The target is the ATP-dependent Clp protease adapter protein ClpS: MASVKPLRRSSTKSDVASETTVVTQRPWHVVVWNDPVTPMKVVVVVFKKVFGYSNNKCTQLMLSVHHDGRAVVWSGQRERAESYCVKLQVAGLQSTVEQDS

The starting antibody Fv, with each chain numbered sequentially: VH: EVTLKESGPALVKPTQTLTLTCTFSGFSLSTNSGHAGWIRQPPGKALEWLANIFWNDIKVYNPSLKNRLTISKDTSKNQVVLTMTNMDPVDTATYYCARDFMRFFDVWGQGTMVTVSS VL: DIQMTQSPSSLSASVGDRVTITCLASEDIVRFVAWYQQKPGKAPKLLIYAANKLESGVPSRFSGSGSGTDYTLTISSLQPEDFATYYCQQADSLPLTFGGGTKVEIK

Here is the predicted structure of the unmutated complex.
């Protein structure tokens, strides 16, 4: 996949703050997909551990996963999105990373 | 609009295998929301979930009946099939197929009564 | 398995009454509960999903509420067509499980 438009590919630590134009134009999205087997309460626990979200935010995201079959659970720079996606996958959730075309 | 219809035998003898077919109309099982399940209801009793099959062919079964149940789908015929082995009179019930929406059942077939007796 | 304890098992009410039916889950189901209506000889019909979301075409006199383990279906003003049996169903964990039902009868 080569459609990454121009901007610096940042795969390094958080000190790559030089990517201001990337952040404003085309953020990377961490997506969680509805899962036929995982208990919904487990999803809540994972969201709280990975993102530190409130109970209300977790509930809102789960309603979106329920309603739409998927939800964007975090958005930002690529390297952090990929790191979150791995953490969610290690926790047993179905997660992907995508960027707006 | 979206309708589901169960078909299969009304009478089955003990030990025989029951095969039920659910035909979808107005909705395609090959879409990302093509999930279906089976629920049964003995006369005068509560509903019991049997199995679900999902658009990506993942299958889940009620563990109390897992060794007896097989669920499959044929997207070319827009059908979901349930097979239940070793039928017993206690399995006498109305069997429903239903469309699964996020583990809720938003569209139901009319149901088919299956009686298990000699 | 998550048990859904539905109460009452039956009730009698008059047209116009406010009716409340409860389901108690044996574990937190994080609002993943549905309510169904079933009339004799008919298939169940989805009324409420995700604790408080009204299914399309369902009259607004039906509402759902609750969190954690405690959930409620309310009919604000009972109509003649509402005499039926009502079931809750949890969608948090497999196996999916239903409550025992509440039969609503004409007083």
């Amino acid at each position: 996949m080569a459609s990454v438009k121009p901007l610096r590919r940042s795969s390094t630590k958080s000190d790559v703050a030089s990517e201001t134009t990337v952040v404003t134009q085309r953020p990377w999205h961490v997506v969680v997909w509805n899962d036929p087997v995982t208990p919904m309460k487990v999803v809540v626990v994972v969201f709280k551990k990975v993102f530190g979200y409130s109970n209300n935010k977790c509930t809102q995201l789960m309603l979106s996963v329920h309603h739409d079959g998927r939800a964007v659970v975090w958005s930002g720079q690529r390297e952090r999105a990929e790191s979150y996606c791995v953490k969610l996958q290690v926790a047993g959730l179905q997660s992907t990373v995508e960027q707006d075309s | 609009e979206v309708t589901l219809k169960e078909s299969g035998p009304a009478l089955v003898k003990p030990t025989q295998t029951l095969t039920l077919t659910c035909t979808f109309s107005g909705f395609s099982l090959s879409t990302n929301s093509g999930h279906a399940g089976w629920i049964r209801q003995p006369p005068g009793k509560a509903l019991e979930w049997l199995a679900n099959i999902f658009w990506n062919d993942i299958k889940v079964y009620n563990p109390s009946l897992k060794n007896r149940l097989t669920i499959s789908k044929d997207t070319s015929k827009n059908q979901v099939v349930l097979t239940m082995t070793n039928m017993d009179p206690v399995d006498t019930a109305t069997y429903y197929c239903a469309r699964d929406f996020m583990r809720f059942f938003d569209v139901w077939g009319q149901g088919t009564m299956v009686t298990v007796s000699s | 398995d998550i048990q859904m304890t539905q109460s009452p098992s039956s009730l009698s009410a008059s047209v116009g009454d406010r009716v409340t039916i409860t389901c108690l889950a044996s574990e937190d189901i994080v609002r993943f509960v549905a309510w169904y209506q079933q009339k004799p000889g008919k298939a169940p019909k989805l009324l409420i999903y995700a604790a408080n979301k009204l299914e399309s075409g369902v009259p607004s006199r039906f509402s759902g509420s609750g969190s954690g383990t405690d959930y409620t279906l309310t009919i604000s003003s009972l109509q003649p067509e509402d005499f039926a049996t009502y079931y809750c169903q949890q969608a948090d964990s497999l196996p999916l499980t239903f409550g025992g039902g509440t039969k609503v009868e004409i007083k």

All structures and binding effects described here come from computational prediction, and none has been measured.

The first variant carries light-chain V30Q, replacing a valine that rests against Met40, Lys41 and Val44 in a helix of the target. Predicted affinity decreases, and the starting design is kept. The antibody shifts, Gln30 touches only Lys41, and light-chain Asp92 loses part of its hold on Met40. A longer, polar side chain probably suits this largely nonpolar patch less well than valine.

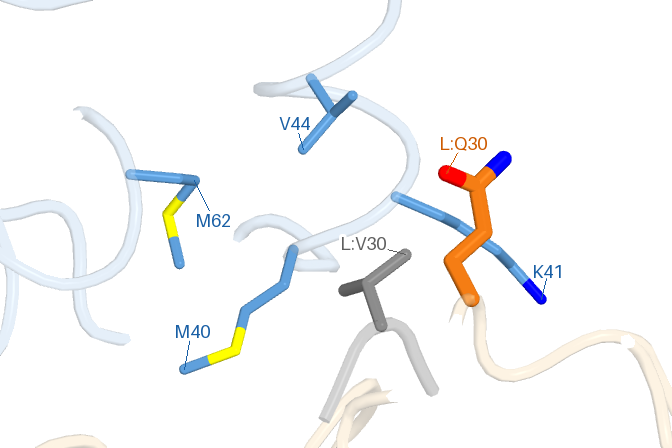
Light-chain V30Q beside target Met40, Lys41, Val44 and Met62, with the old side chain gray, the new one orange and the target's residues blue. Only one of the repeated predictions is pictured each time, with dashes for its possible hydrogen bonds; only those that persist from model to model count as bonds in the text.

Heavy-chain R103Y replaces a CDR-H3 arginine that hydrogen-bonds to the backbone of target Asp35, Pro36 and Thr38 and lies against Met40. The substitution is predicted to be severely damaging and is dropped. No reliable binding geometry emerges. Arginine can donate hydrogen bonds to several backbone carbonyls at once, a role that tyrosine's lone hydroxyl is unlikely to fill.

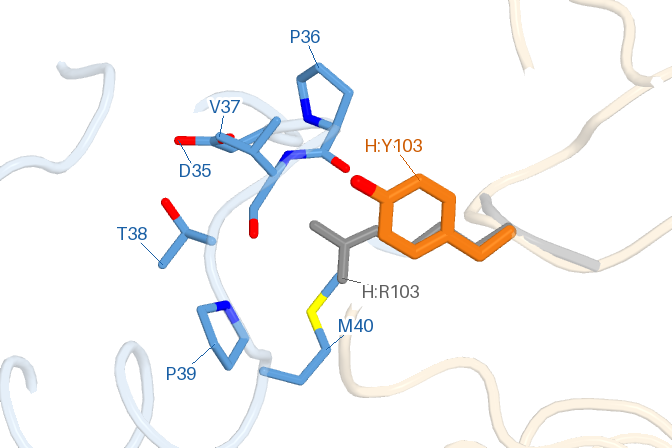
Heavy-chain R103Y, overlaid on the earlier pose, with target Asp35 through Met40.

The next variant combines heavy-chain N32S/F104H with light-chain D28F. Neither heavy-chain residue has a persistent target contact, while Asp28 hydrogen-bonds through its backbone to target Lys41. Predicted affinity increases, making this the best design so far. Phe28 keeps the backbone bond. In a shifted pose, heavy-chain Phe54 reaches target Asn34 and Asp35, while Arg103's bond to Pro36 and some light-chain contacts with Met40 lapse. The repositioning may help, but no single substitution can be credited.

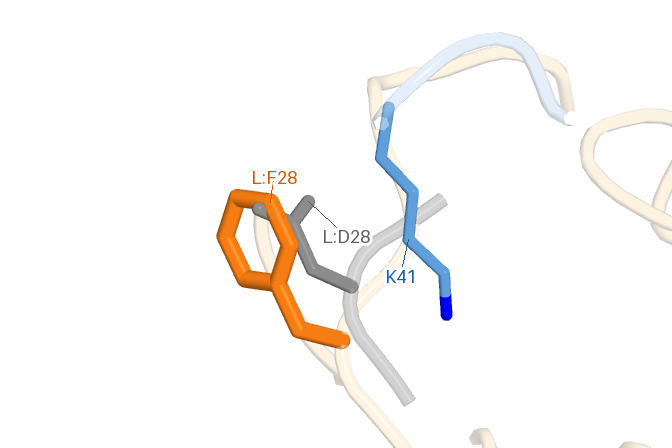
Light-chain D28F next to target Lys41.

On this background, heavy-chain F54L is paired with light-chain E27D/S93R. Phe54 covers target Asn34, Asp35 and Pro36, Glu27 forms a salt bridge with target Lys41, and Ser93 touches target Pro39. Predicted affinity decreases sharply, so none is retained. The antibody cannot be placed with confidence. Loss of the aromatic face, a shorter reach for the acid and a new positive charge near Lys41 could each contribute.

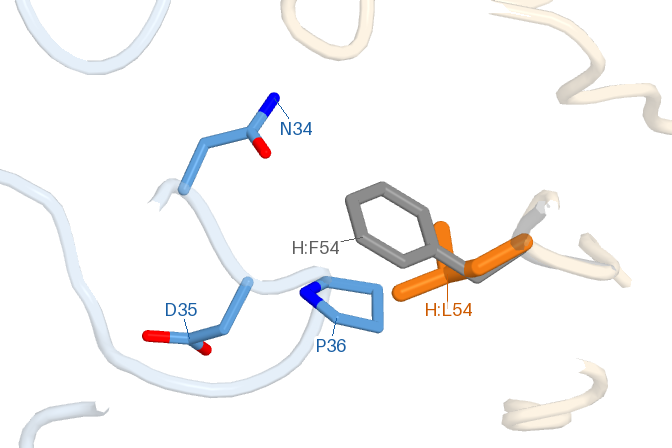
Heavy-chain F54L, overlaid on the earlier pose, with target Asn34, Asp35 and Pro36.

Heavy-chain R103Y is now tried in the shifted interface, where the arginine bonds to the backbone of target Asp35 and Thr38 and leans on Pro36 and Met40. The result is a large decrease in predicted affinity, and arginine stays. Again the complex has no dependable pose, suggesting that the remaining backbone bonds still anchor it.

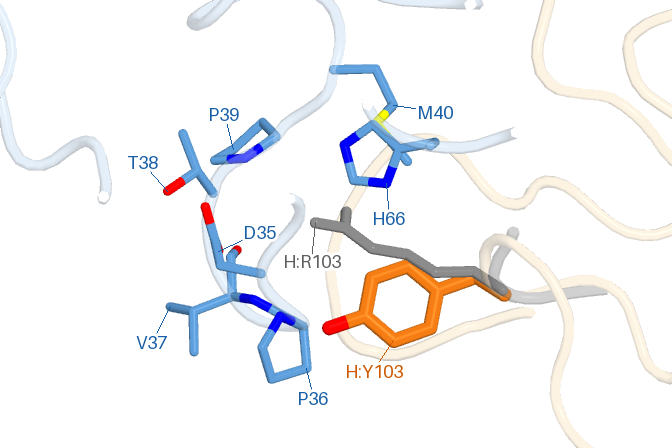
Heavy-chain R103Y, superimposed on the earlier pose, near target Asp35 through Met40 and His66.

Light-chain F32V shrinks a CDR-L1 side chain that contacts target Met40, Met62, Leu63 and His66. It is predicted to be advantageous and joins the best design so far. Val32 touches only Met40, and neighboring light-chain Val30 regains that methionine, although heavy-chain Arg103 and light-chain Asp92 lose some packing. The ring may have crowded the target's helices, whereas valine could let the loop settle around Met40.

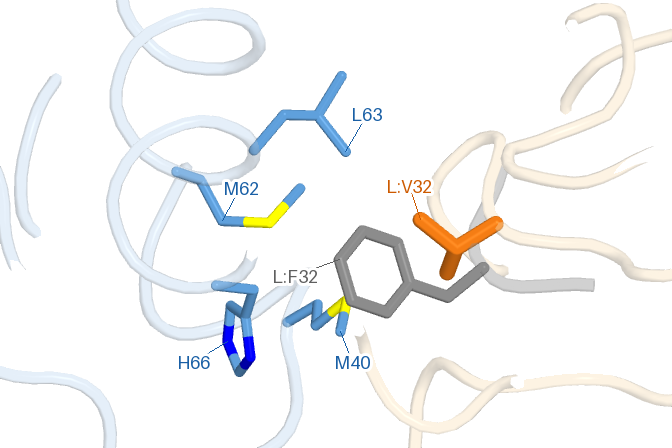
Light-chain F32V facing target Met40, Met62, Leu63 and His66.

With light-chain Val32 in place, the next substitution is heavy-chain R103Y. Here the arginine bonds to the backbone of target Asp35 and Thr38 and contacts Met40. Predicted affinity decreases steeply, and the variant is set aside. Its binding mode is unresolved, and the better light chain evidently does not compensate for the missing arginine.

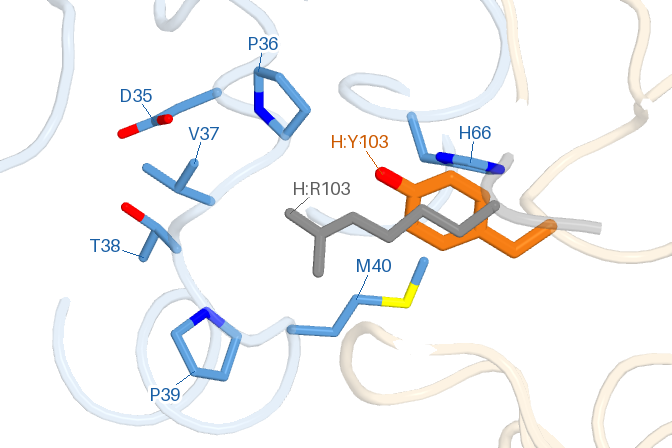
Heavy-chain R103Y with target Asp35 through Met40 and His66.

Another variant joins heavy-chain R103G to light-chain I29W/A91V. Arg103 holds the target loop as before, Ile29 has no lasting target contact, and Ala91 only grazes target Met40. The combination is predicted to be highly damaging and is discarded. No trustworthy pose results. Removing the arginine side chain is a plausible cause, though the added bulk in the light chain could also distort its loops.

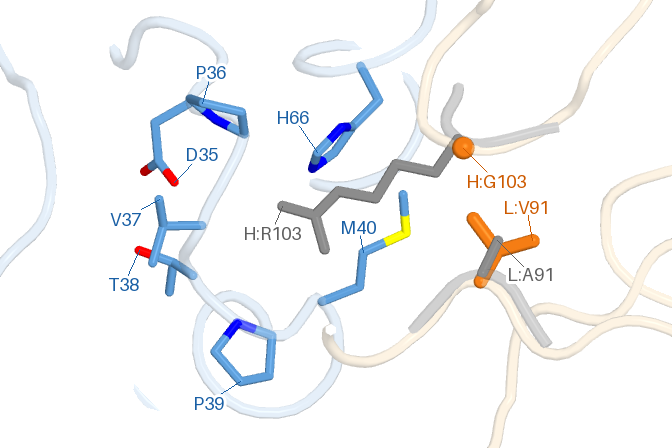
Heavy-chain R103G and light-chain A91V, overlaid on the earlier pose, with target Asp35 through Met40 and His66.

Light-chain E27D/V30L/D92P alters the residues around target Lys41. Glu27 and Asp92 form salt bridges to it, Asp92 also hydrogen-bonds to the backbone of Met40 and Lys41, and Val30 sits against target Met40, Lys41, Val44 and Met62. Predicted affinity decreases greatly, leaving the best design so far unchanged. The new contacts cannot be assigned reliably. Proline is a reasonable suspect, since it has neither a backbone NH nor a carboxylate, but its effect is not isolated.

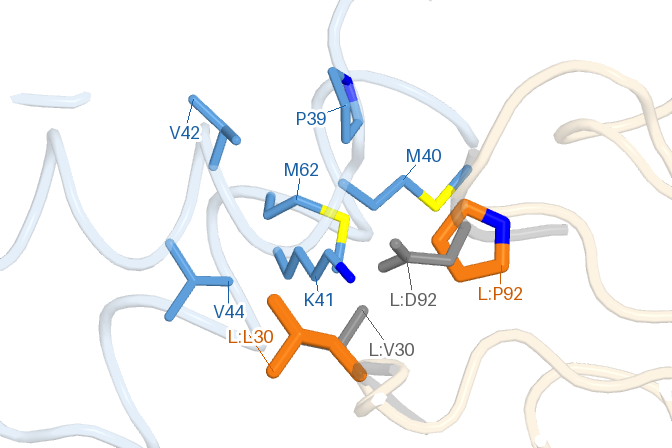
Light-chain V30L/D92P, superimposed on the earlier pose, around target Met40, Lys41, Val44 and Met62.

Heavy-chain M102Y changes a CDR-H3 methionine lying against target His66 and His67. A large decrease in predicted affinity follows, and methionine is kept. Tyr102 retains the histidines and also reaches target Asn34 and Gly69, while His67 loses heavy-chain Phe101 and meets light-chain Lys53 instead. The contacts do not readily explain so large a loss, although the rigid ring may displace its neighbor where flexible methionine makes room.

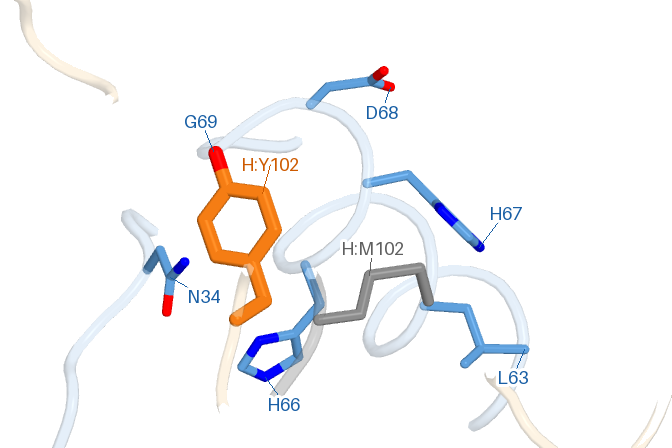
Heavy-chain M102Y among target Asn34, His66, His67 and Gly69.

Heavy-chain F101Q comes together with light-chain F28L/D92E. Phe101 contacts target His67, Phe28 touches and hydrogen-bonds to target Lys41, and Asp92 engages both that lysine's charge and the nearby backbone. This variant is predicted to be damaging and is not adopted. Gln101 makes no stable contact, and Leu28 keeps only the backbone bond. Glu92 gains contact with target Met40 but gives up the salt bridge. Any of these losses might account for the result.

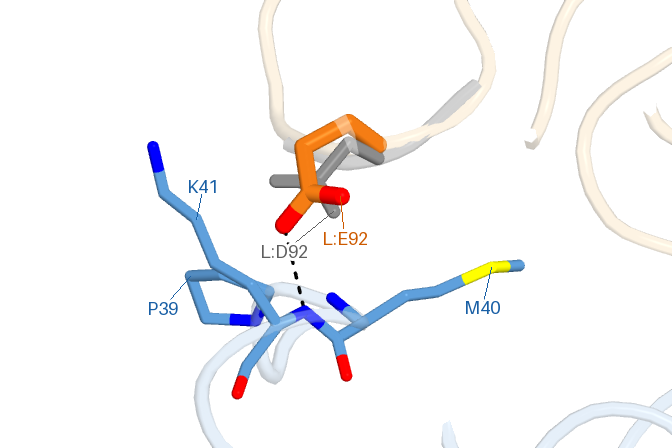
Light-chain D92E beside target Pro39, Met40 and Lys41.

Light-chain A91Y enlarges a CDR-L3 residue that just brushes target Met40. Predicted affinity decreases, so alanine remains. Tyr91 presses against target Met40 and His66, and light-chain Asp92 gains a bond to the Met40 backbone, but heavy-chain Phe54 loses target Asn34. Accommodating a ring here may cost more in overall fit than its contacts return.

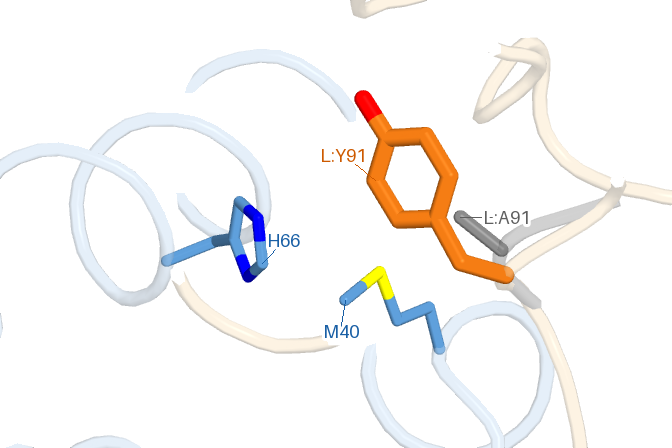
Light-chain A91Y with target Met40 and His66.

The next variant has heavy-chain F54Y and light-chain D92P/L94T. Phe54 lies over target Asn34 through Pro36, Asp92 bonds to target Met40 and Lys41, and Leu94 lightly touches target Pro36 and Val37. Together the substitutions are predicted to be severely damaging, and all are dropped. No well-defined complex is obtained. This agrees with the earlier variant containing Pro92, but the other substitutions may share responsibility.

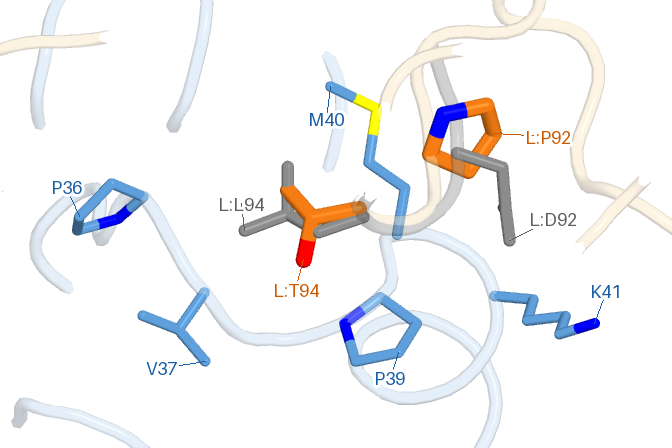
Light-chain D92P/L94T, overlaid on the earlier pose, with target Pro36, Val37, Pro39, Met40 and Lys41.

Heavy-chain H104F restores the starting residue at a CDR-H3 position where histidine makes no consistent target contact. Predicted affinity increases, and this becomes the best design so far. Phe104 also stays clear of the target. Heavy-chain Arg103 regains packing against target Pro36, while light-chain Val30 and Ser93 lose target Val44 and Pro39, respectively. The contacts offer no clear explanation, though phenylalanine may support the loop from within the antibody.

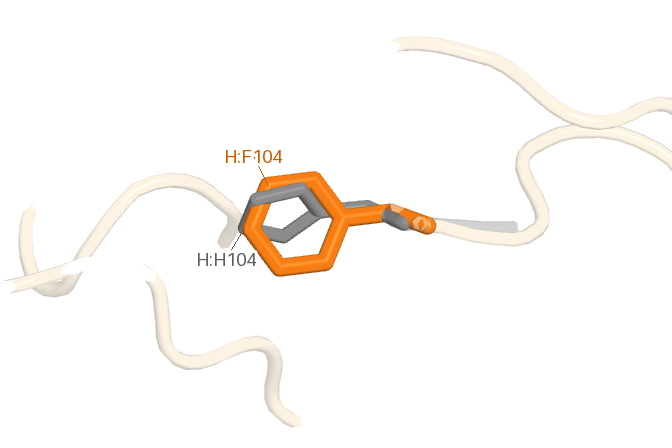
Heavy-chain H104F, with no target residue near enough to be drawn.

Heavy-chain M102L is then combined with light-chain V30T/R31F. On the target, Met102 contacts His66 and His67, Val30 contacts Met40, Lys41 and Met62, and Arg31 skims Thr59 and Gln60. Predicted affinity decreases sharply, and the variant is rejected. Leu102 keeps the histidines and Phe31 rests on Thr59, but Thr30 retains only Lys41, and heavy-chain Phe54 loses target Asn34 and Asp35. Threonine's retreat from the methionines resembles that of glutamine and suggests that polarity is unwelcome, although it is not tested alone.

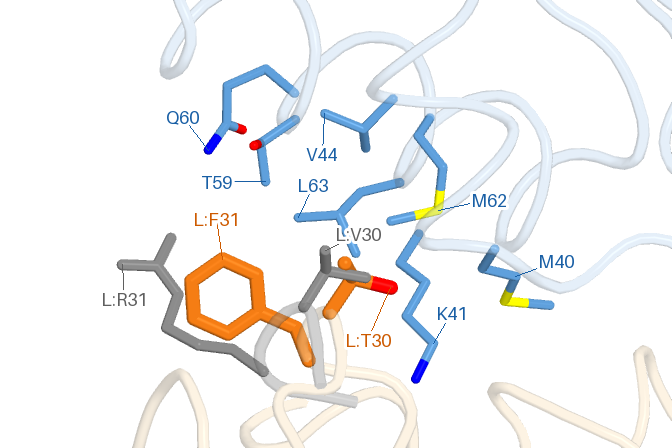
Light-chain V30T/R31F near target Met40, Lys41, Thr59, Gln60 and Met62.

Light-chain V32D puts an acid in place of the valine that touches target Met40. It is predicted to be highly damaging, and valine stays. The antibody has no convincing placement. Burying a carboxylate against methionine would mean stripping away its water without supplying a polar partner, which probably explains the loss.

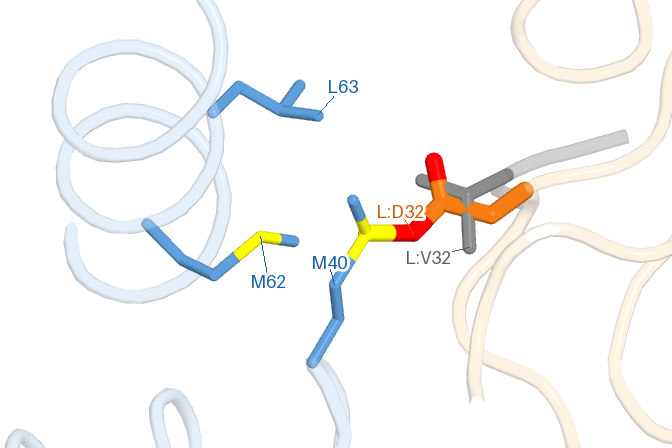
Light-chain V32D facing target Met40, Met62 and Leu63.

Light-chain V32F exchanges the same valine, still against target Met40, for the original phenylalanine. Predicted affinity decreases, and the substitution is not kept. The ring again spans target Met40, Met62, Leu63 and His66, and light-chain Asp92 gains packing on Met40 and a salt bridge to Lys41, but light-chain Val30 loses Met40. The exchange favors valine in both directions, which suggests that fit matters more here than breadth of contact.

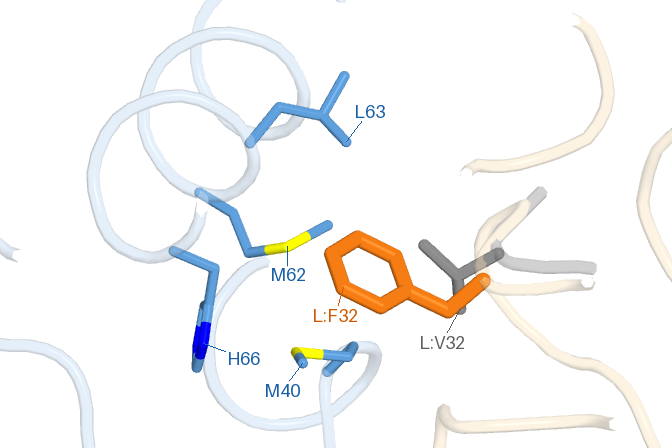
Light-chain V32F with target Met40, Met62, Leu63 and His66.

The best design overall carries heavy-chain N32S and light-chain D28F/F32V, and its predicted affinity is far higher than that of the start: VH: EVTLKESGPALVKPTQTLTLTCTFSGFSLSTSSGHAGWIRQPPGKALEWLANIFWNDIKVYNPSLKNRLTISKDTSKNQVVLTMTNMDPVDTATYYCARDFMRFFDVWGQGTMVTVSS VL: DIQMTQSPSSLSASVGDRVTITCLASEFIVRVVAWYQQKPGKAPKLLIYAANKLESGVPSRFSGSGSGTDYTLTISSLQPEDFATYYCQQADSLPLTFGGGTKVEIK

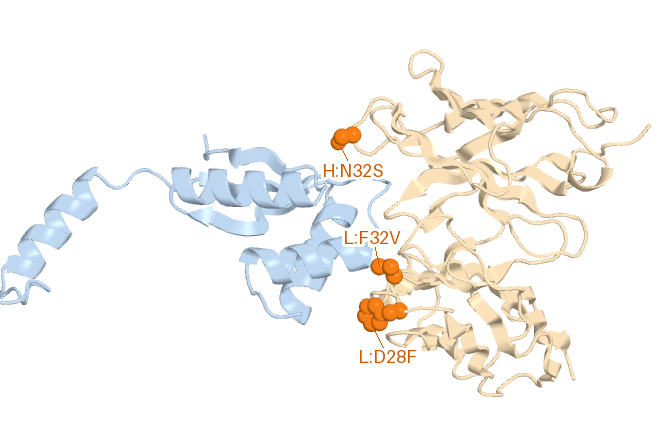
The whole final complex, with the target pale blue, the antibody pale orange and the side chains that differ from the start as orange spheres.

The predictions favor a binder that holds the ClpS loop from Asn34 to Pro39 together with the helical surface around Met40 and Lys41. The clearest requirement is heavy-chain Arg103, which hydrogen-bonds to the loop's backbone; tyrosine there is predicted to be severely damaging in every background tried. Heavy-chain Phe54 and Ile58 add nonpolar cover over target Pro36, while heavy-chain Phe101 meets target His67 and the flexible Met102 meets both His66 and His67.

Around target Met40, the predictions favor small nonpolar side chains: light-chain Val30, Val32 and Ala91. Target Lys41 is met by the acid of light-chain Glu27 and by light-chain Phe28 and Asp92, the last of which also bonds backbone to backbone with Met40. Support for these particular side chains around Lys41, as for heavy-chain Phe54, comes only from contacts and combined substitutions. Behind the interface, phenylalanine is preferred to histidine at heavy-chain position 104.

The predictions argue against polar or charged groups at light-chain positions 30 and 32, and probably against proline at light-chain position 92. They also disfavor the aromatic rings tried at light-chain positions 32 and 91 and heavy-chain position 102, each of which touches more of the target yet lowers predicted affinity.